User: What surface of the eCIS core domain-containing protein from Sphingomonadales does this minibinder cover?

Target: MSAHSNHMRSLTPGEIALCRGVFPDALPYEDVRLCDGPAVNDLAERAFHNRNTAITLRRTIYFRVRYCRDFAHAGDEARRLFLHEMTHVWQWRTLGVPRFLLRYGRELAGCRLDAAAMYRYEGDPRPFSRCRLEAQAEMVGDYQRPSLRPLIAPRLQGTGLYGL

Starting design: MDEDLDEVLRRAFRYLKRHGIPVDFDPDDFDFGGLSDEALESLLEYMFEVVRPEVEGEISPEDFERIREEMRFMLHEALRELREER

This is the structural model for those sequences.
Amino acid sequence: MSAHSNHMRSLTPGEIALCRGVFPDALPYEDVRLCDGPAVNDLAERAFHNRNTAITLRRTIYFRVRYCRDFAHAGDEARRLFLHEMTHVWQWRTLGVPRFLLRYGRELAGCRLDAAAMYRYEGDPRPFSRCRLEAQAEMVGDYQRPSLRPLIAPRLQGTGLYGL
Amino acid sequence: MDEDLDEVLRRAFRYLKRHGIPVDFDPDDFDFGGLSDEALESLLEYMFEVVRPEVEGEISPEDFERIREEMRFMLHEALRELREER
Repeated sequence: MSAHSNHMRSLTPGEIALCRGVFPDALPYEDVRLCDGPAVNDLAERAFHNRNTAITLRRTIYFRVRYCRDFAHAGDEARRLFLHEMTHVWQWRTLGVPRFLLRYGRELAGCRLDAAAMYRYEGDPRPFSRCRLEAQAEMVGDYQRPSLRPLIAPRLQGTGLYGL
Repeated sequence: MDEDLDEVLRRAFRYLKRHGIPVDFDPDDFDFGGLSDEALESLLEYMFEVVRPEVEGEISPEDFERIREEMRFMLHEALRELREER
């Protein structure tokens, strides 16, 4: 079976409720799609070299691994991953396609495709809005871990994320 | 490397117009789903050329090409999604 619709689903009501507790903007939750599997073509595999656990393209999230049928009722690690990717949905919407791509391209080039550098936020003095896109998503996801909240909460002040 | 994203895009659209690609950039109401494939590729190449001098000498040509391929993939997939909404 090769049709995309066989592998895609909408957000569950619980997943929407979880996101409404995080994101300040009204996201088009009914249009978000989750896919159990990698993006559908060879170009995606060559471009990313199969290094991503998941990839978000505007409002479609492809989970290469760690897909859950309902992230709202999954463990903390699964919720962290889900909110990380939903942060990309928020970023794509907030920036729009061309601004997201320009910023993302600049950040990738600046990090020389080093994934650890792209995700790192600890020790970075920049305000949240100027952190790399992956670091932003990492912070939003990591806020699901109570042990990390004291570190992250000051970085989220004034963003509206998590009501902060 | 802190050049404003809107200014880069505005210059990219002026470049496209000078080269005969019929685009009109309105920062308040722009429809990227309506661009032709030719215009999209030209936009991508312009954006890529903005990035090049920022990283020249710090990244291998192979890694830079990988970034270019990733940006192209993301652009085309994002716009395929937008066009399906229309």

Model: It covers a largely hydrophobic patch edged with arginines. The binder's first two helices lie against the target helix around L101 and L102, where R99 and R106 offer salt bridges. Its third helix runs from the target's L113 past L101 and W92 to L57, R58 and R59. Every structure here, and every gain, loss or tie, is estimated by computation rather than measured.

User: What does M71I in the binder do?

Model: It gives a predicted gain, and this mutant becomes the working design. Methionine in helix 3 touches the target's L101 and G105; isoleucine keeps both and adds Y104, although binder M74 loses target F48. A stiffer, branched side chain may fit better over the space that glycine leaves open.

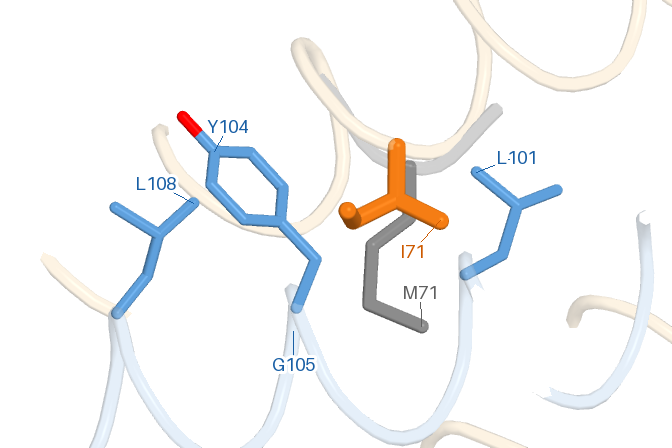
M71I beside target L101, Y104, G105 and L108, with the old side chain gray, the new one orange and target residues blue. Only one of the repeated predictions is pictured each time, with dashes for its possible hydrogen bonds; the text goes by what most predictions agree on, which may be fewer bonds.

User: And D6E?

Model: Predicted binding is much weaker, so the working design keeps D6. This helix 1 aspartate forms a salt bridge with target R99. Glutamate has the same charge and is only one carbon longer, yet the mutant cannot be placed reliably on the target, leaving no contacts to explain the loss.

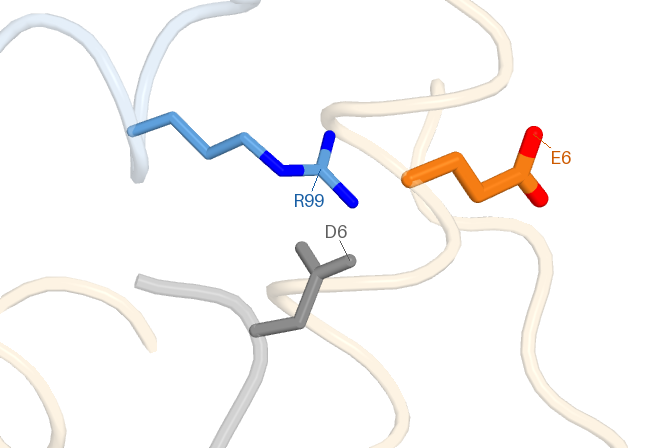
D6E near target R99, with the mutant laid onto the earlier design's pose.

User: How about E58R+E77A+E81Q?

Model: Together they are predicted to be advantageous, and all three enter the working design. Binder loop position 58 only grazes target R112 with either side chain. In helix 3, A77 keeps target L57 and adds L43. Q81 trades a salt bridge with target R58 for a hydrogen bond, keeps the bond to T60 and adds contact with L57. Meanwhile, binder A78 loses target W92, and E85 stops packing against target R59. Removing charges beside leucines may be favorable, but no mutation can be credited individually.

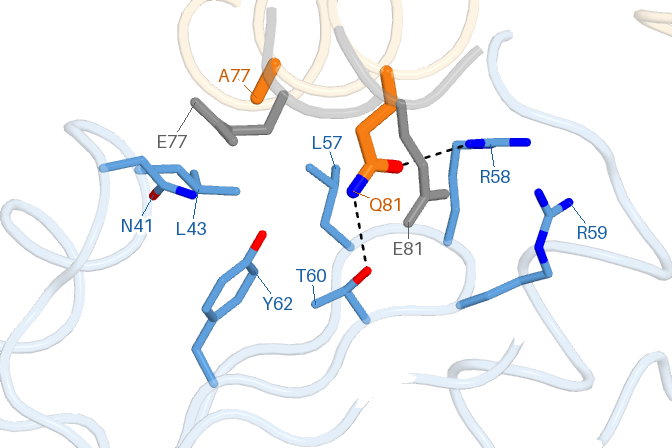
E81Q and E77A among target residues including L43, L57, R58, R59 and T60.

User: What happens with D2R?

Model: It is expected to help, and R2 joins the working design. The aspartate, in the binder's N-terminal loop, only brushes target R130, while arginine lies against target R106. That brings like charges together, and binder D4 loses its salt bridge to R106, so the contacts do not readily explain the gain.

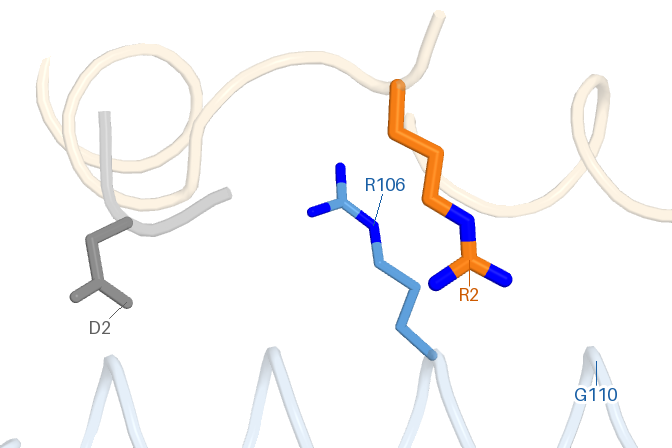
D2R near target R106 and G110, with the old binder laid onto the new pose.

User: Does M74L make a difference?

Model: It is predicted to be tolerated, with essentially no change, and the working design retains methionine. From helix 3, M74 reaches the target's L43, W92, L101 and Y104. Leucine keeps only the latter two, and binder E70 loses its salt bridge to target R46. Hydrophobic cover of L101 and Y104 may be enough here.

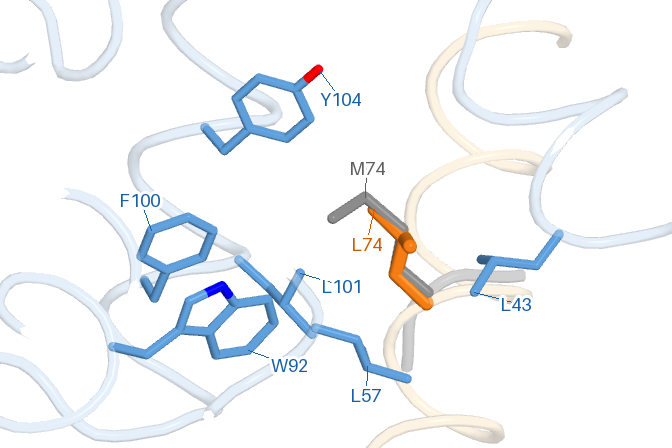
M74L among target L43, L57, W92, F100, L101 and Y104.

User: What about L5W?

Model: That brings a large predicted loss and is not kept. Leucine in helix 1 rests on the target's L102 and R103; tryptophan also reaches R99 and R106. Contacts change as far away as helix 3, where binder E70 switches from target R46 to R51, and M74 gains target L57 while A77 loses it. The bulky ring may push the binder out of its preferred position despite touching more residues.

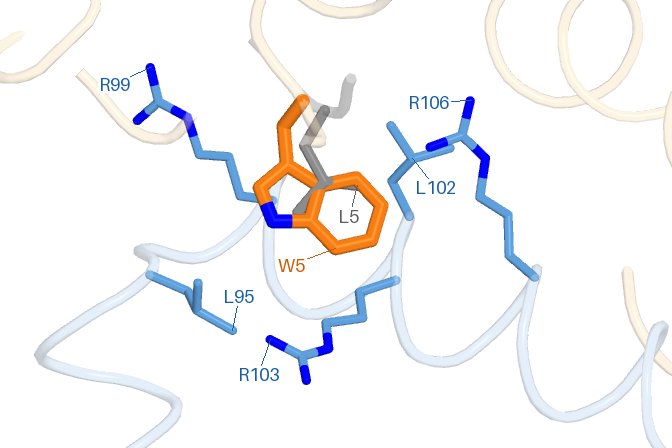
L5W beside target L95, R99, L102, R103 and R106.

User: And L5K?

Model: It is expected to hurt badly, so L5 stays. Lysine gives up leucine's contacts with target L102 and R103 and finds no stable replacement. Binder L9, V51 and D63 also lose target P98, R106 and L113, respectively. A positive charge is probably ill suited to a hydrophobic spot surrounded by arginines.

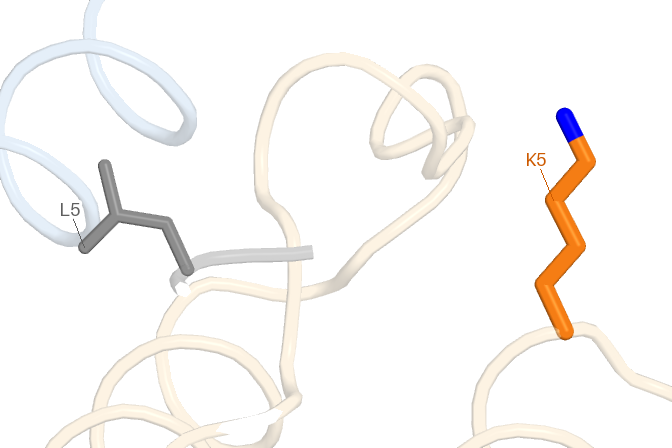
L5K, with the old binder laid onto the new pose and no target residue close enough to draw.

User: How does R2W fare?

Model: Predicted binding is weaker, and the working design keeps R2. Tryptophan still lies against target R106, without the like-charge pairing, while binder contacts around target L57 rearrange. Packing against R106 therefore seems insufficient to account for arginine's advantage, which remains unexplained.

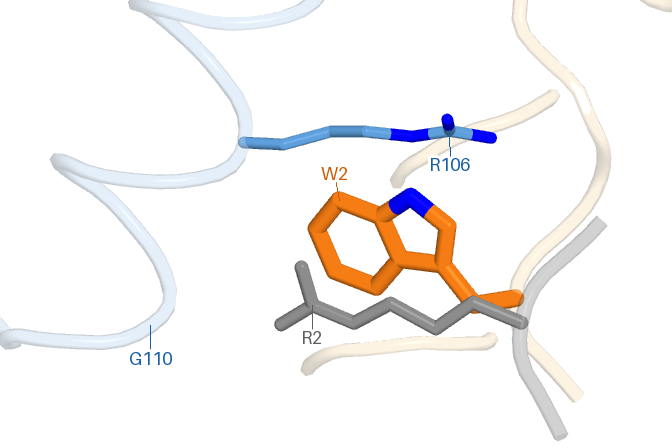
R2W beside target R106 and G110.

User: What does A78I do?

Model: The mutation is predicted to be damaging and is left out. Alanine in helix 3 touches the target's R58 and V97. Isoleucine adds L57 and W92, but neighboring binder A77 loses L57. The helix may sit too close to the target here to accommodate a branched side chain comfortably.

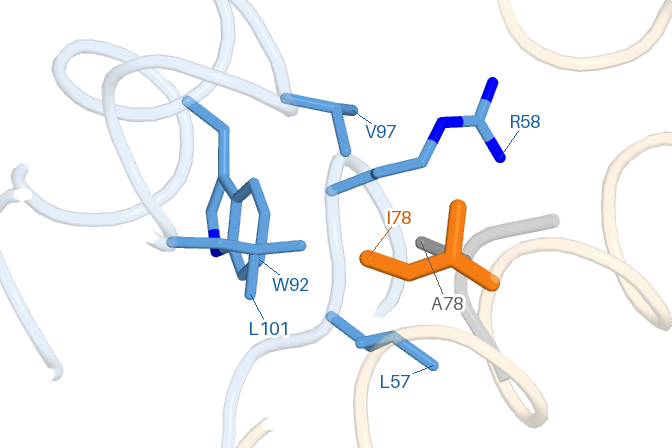
A78I among target L57, R58, W92, V97 and L101.

User: And V55A?

Model: The predicted loss is large, so valine remains. V55 in helix 2 meets target A109, whereas alanine makes no lasting contact. Binder R66 also loses target L113, and a new salt bridge from binder D28 to target R99 does not compensate. Because A109 is so small, the binder probably has to supply the bulk that closes this gap.

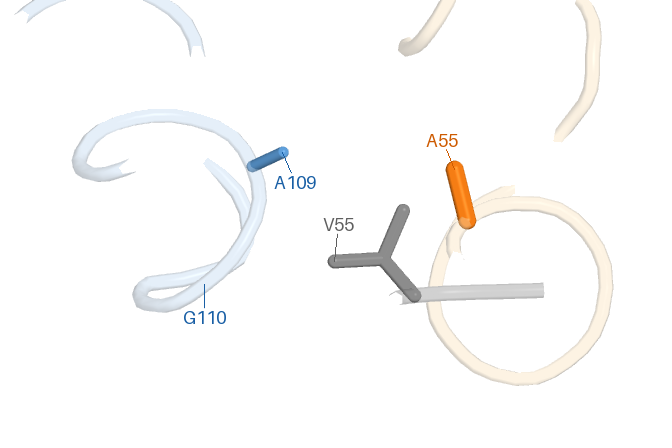
V55A opposite target A109 and G110.

User: What comes of D6E+R68H+F73T?

Model: Predicted binding is far weaker, and none of them is adopted. Here E6 does keep the salt bridge to target R99. Position 68 in helix 3 has no stable target contact either way. On the same helix, F73 covers target D42, L43 and R46; threonine loses D42 and hydrogen-bonds to R46, while binder E70 loses its bridge to R46. Removing the ring may cost something, but D6E is already strongly unfavorable alone, so the other mutations cannot be judged.

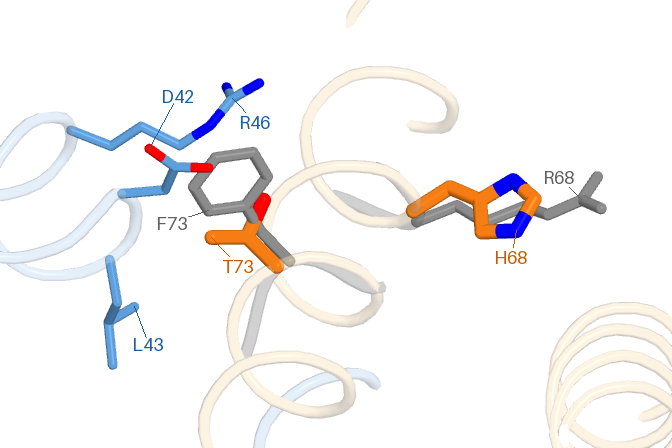
F73T and R68H, shown with target D42, L43 and R46.

User: How does L5E compare?

Model: It is expected to hurt, though less than tryptophan or lysine, and is not carried forward. Glutamate preserves the contacts with target L102 and R103 and adds a salt bridge to R103, while binder R66 loses target L113. The bridge may partly offset the cost of a charge against L102. Taken together, these mutants suggest that position 5 suits a medium-sized hydrophobic residue.

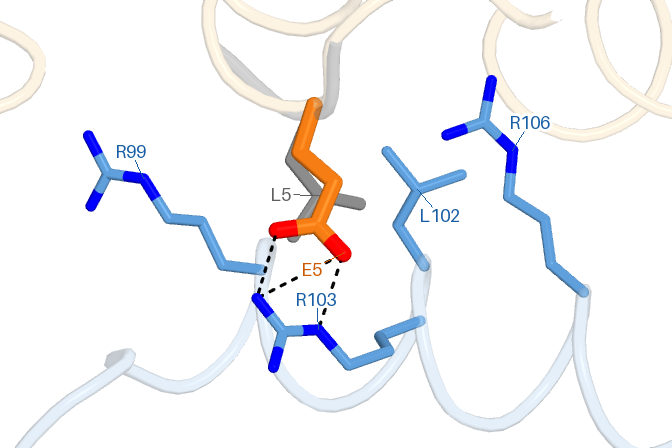
L5E beside target R99, L102, R103 and R106.

User: What about E3L+R66K+L82M?

Model: The combination gives a predicted loss, leaving the working design as it is. Binder loop position 3 still hydrogen-bonds to target R106 through the backbone. In helix 3, K66 touches target L113 as arginine does, and M82 touches target R58 as leucine does. With the partners unchanged, the contacts reveal neither the cause nor the mutation responsible.

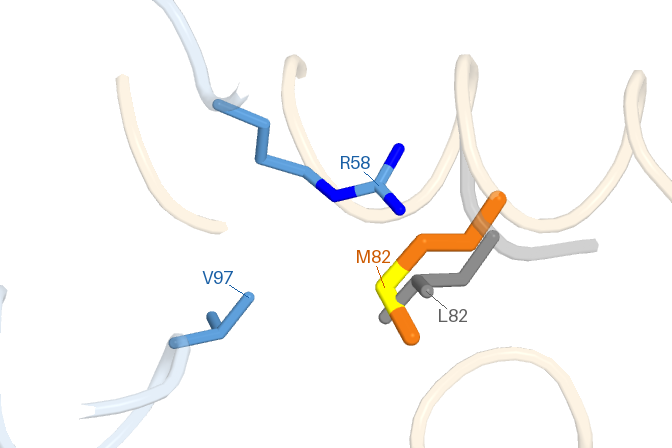
L82M beside target R58 and V97.

User: And V51Q?

Model: It is predicted to be severely damaging, so V51 stays. This helix 2 valine packs against target R106, and with glutamine no trustworthy complex emerges. A longer, polar side chain may fit poorly between the helices, though there is no reliable structure to confirm that.

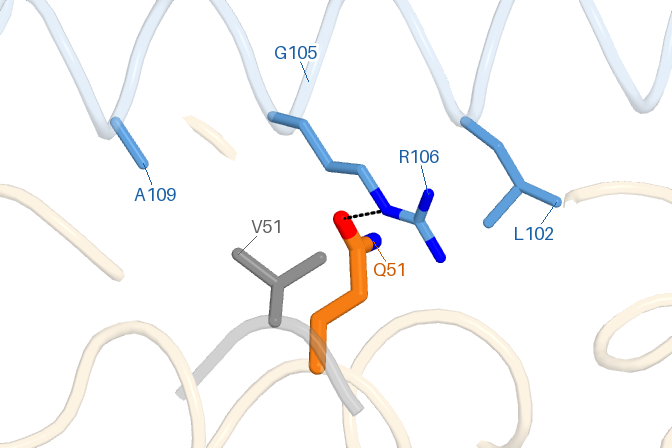
V51Q near target L102, G105, R106 and A109.

User: What does D6Y do?

Model: It causes a large predicted loss and is not kept. Tyrosine cannot reproduce aspartate's salt bridge with target R99, and the mutant's placement is uncertain. Since glutamate also fares poorly, even in a mutant where the bridge forms, aspartate's short length may matter along with its charge.

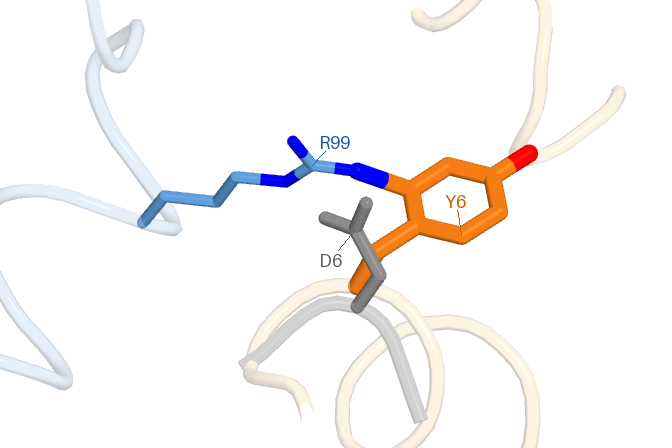
D6Y near target R99.

User: Which design comes out best overall?

Model: The working design, carrying D2R+E58R+M71I+E77A+E81Q. Its predicted binding is much stronger than the starting design's, and its interface is modelled with confidence.

Final design: MREDLDEVLRRAFRYLKRHGIPVDFDPDDFDFGGLSDEALESLLEYMFEVVRPEVEGRISPEDFERIREEIRFMLHAALRQLREER

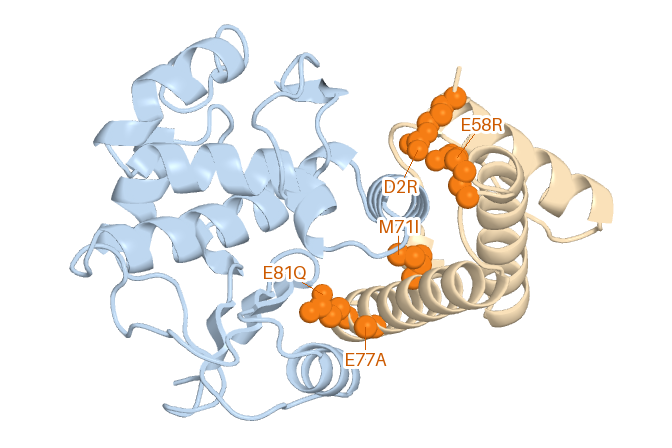
The whole final complex, with the target pale blue, the binder pale orange and side chains that differ from the start as orange spheres.

User: So what does this target want from a binder?

Model: The predictions favor well-fitted hydrophobic side chains along the target's L101 to A109 stretch: binder L5 on L102 and R103, V51 on R106, V55 on A109, and I71 on L101, Y104 and G105. Beside these, position 74 accepts methionine or leucine, and position 78 does better with alanine than isoleucine.

Around the edge, they favor binder D6 opposite target R99 and, for unclear reasons, arginine at position 2. Binder A77 and Q81 near target L57 are supported only as a group with E58R. Binder E54, E70 and E85 form salt bridges with target arginines, but their importance is untested.

The predictions argue against charge or a bulky ring at position 5, longer residues at 6, glutamine at 51 and shrinking 55. Extra contacts or an added salt bridge do not by themselves make predicted binding stronger; the side chain's size and polarity also need to suit the site.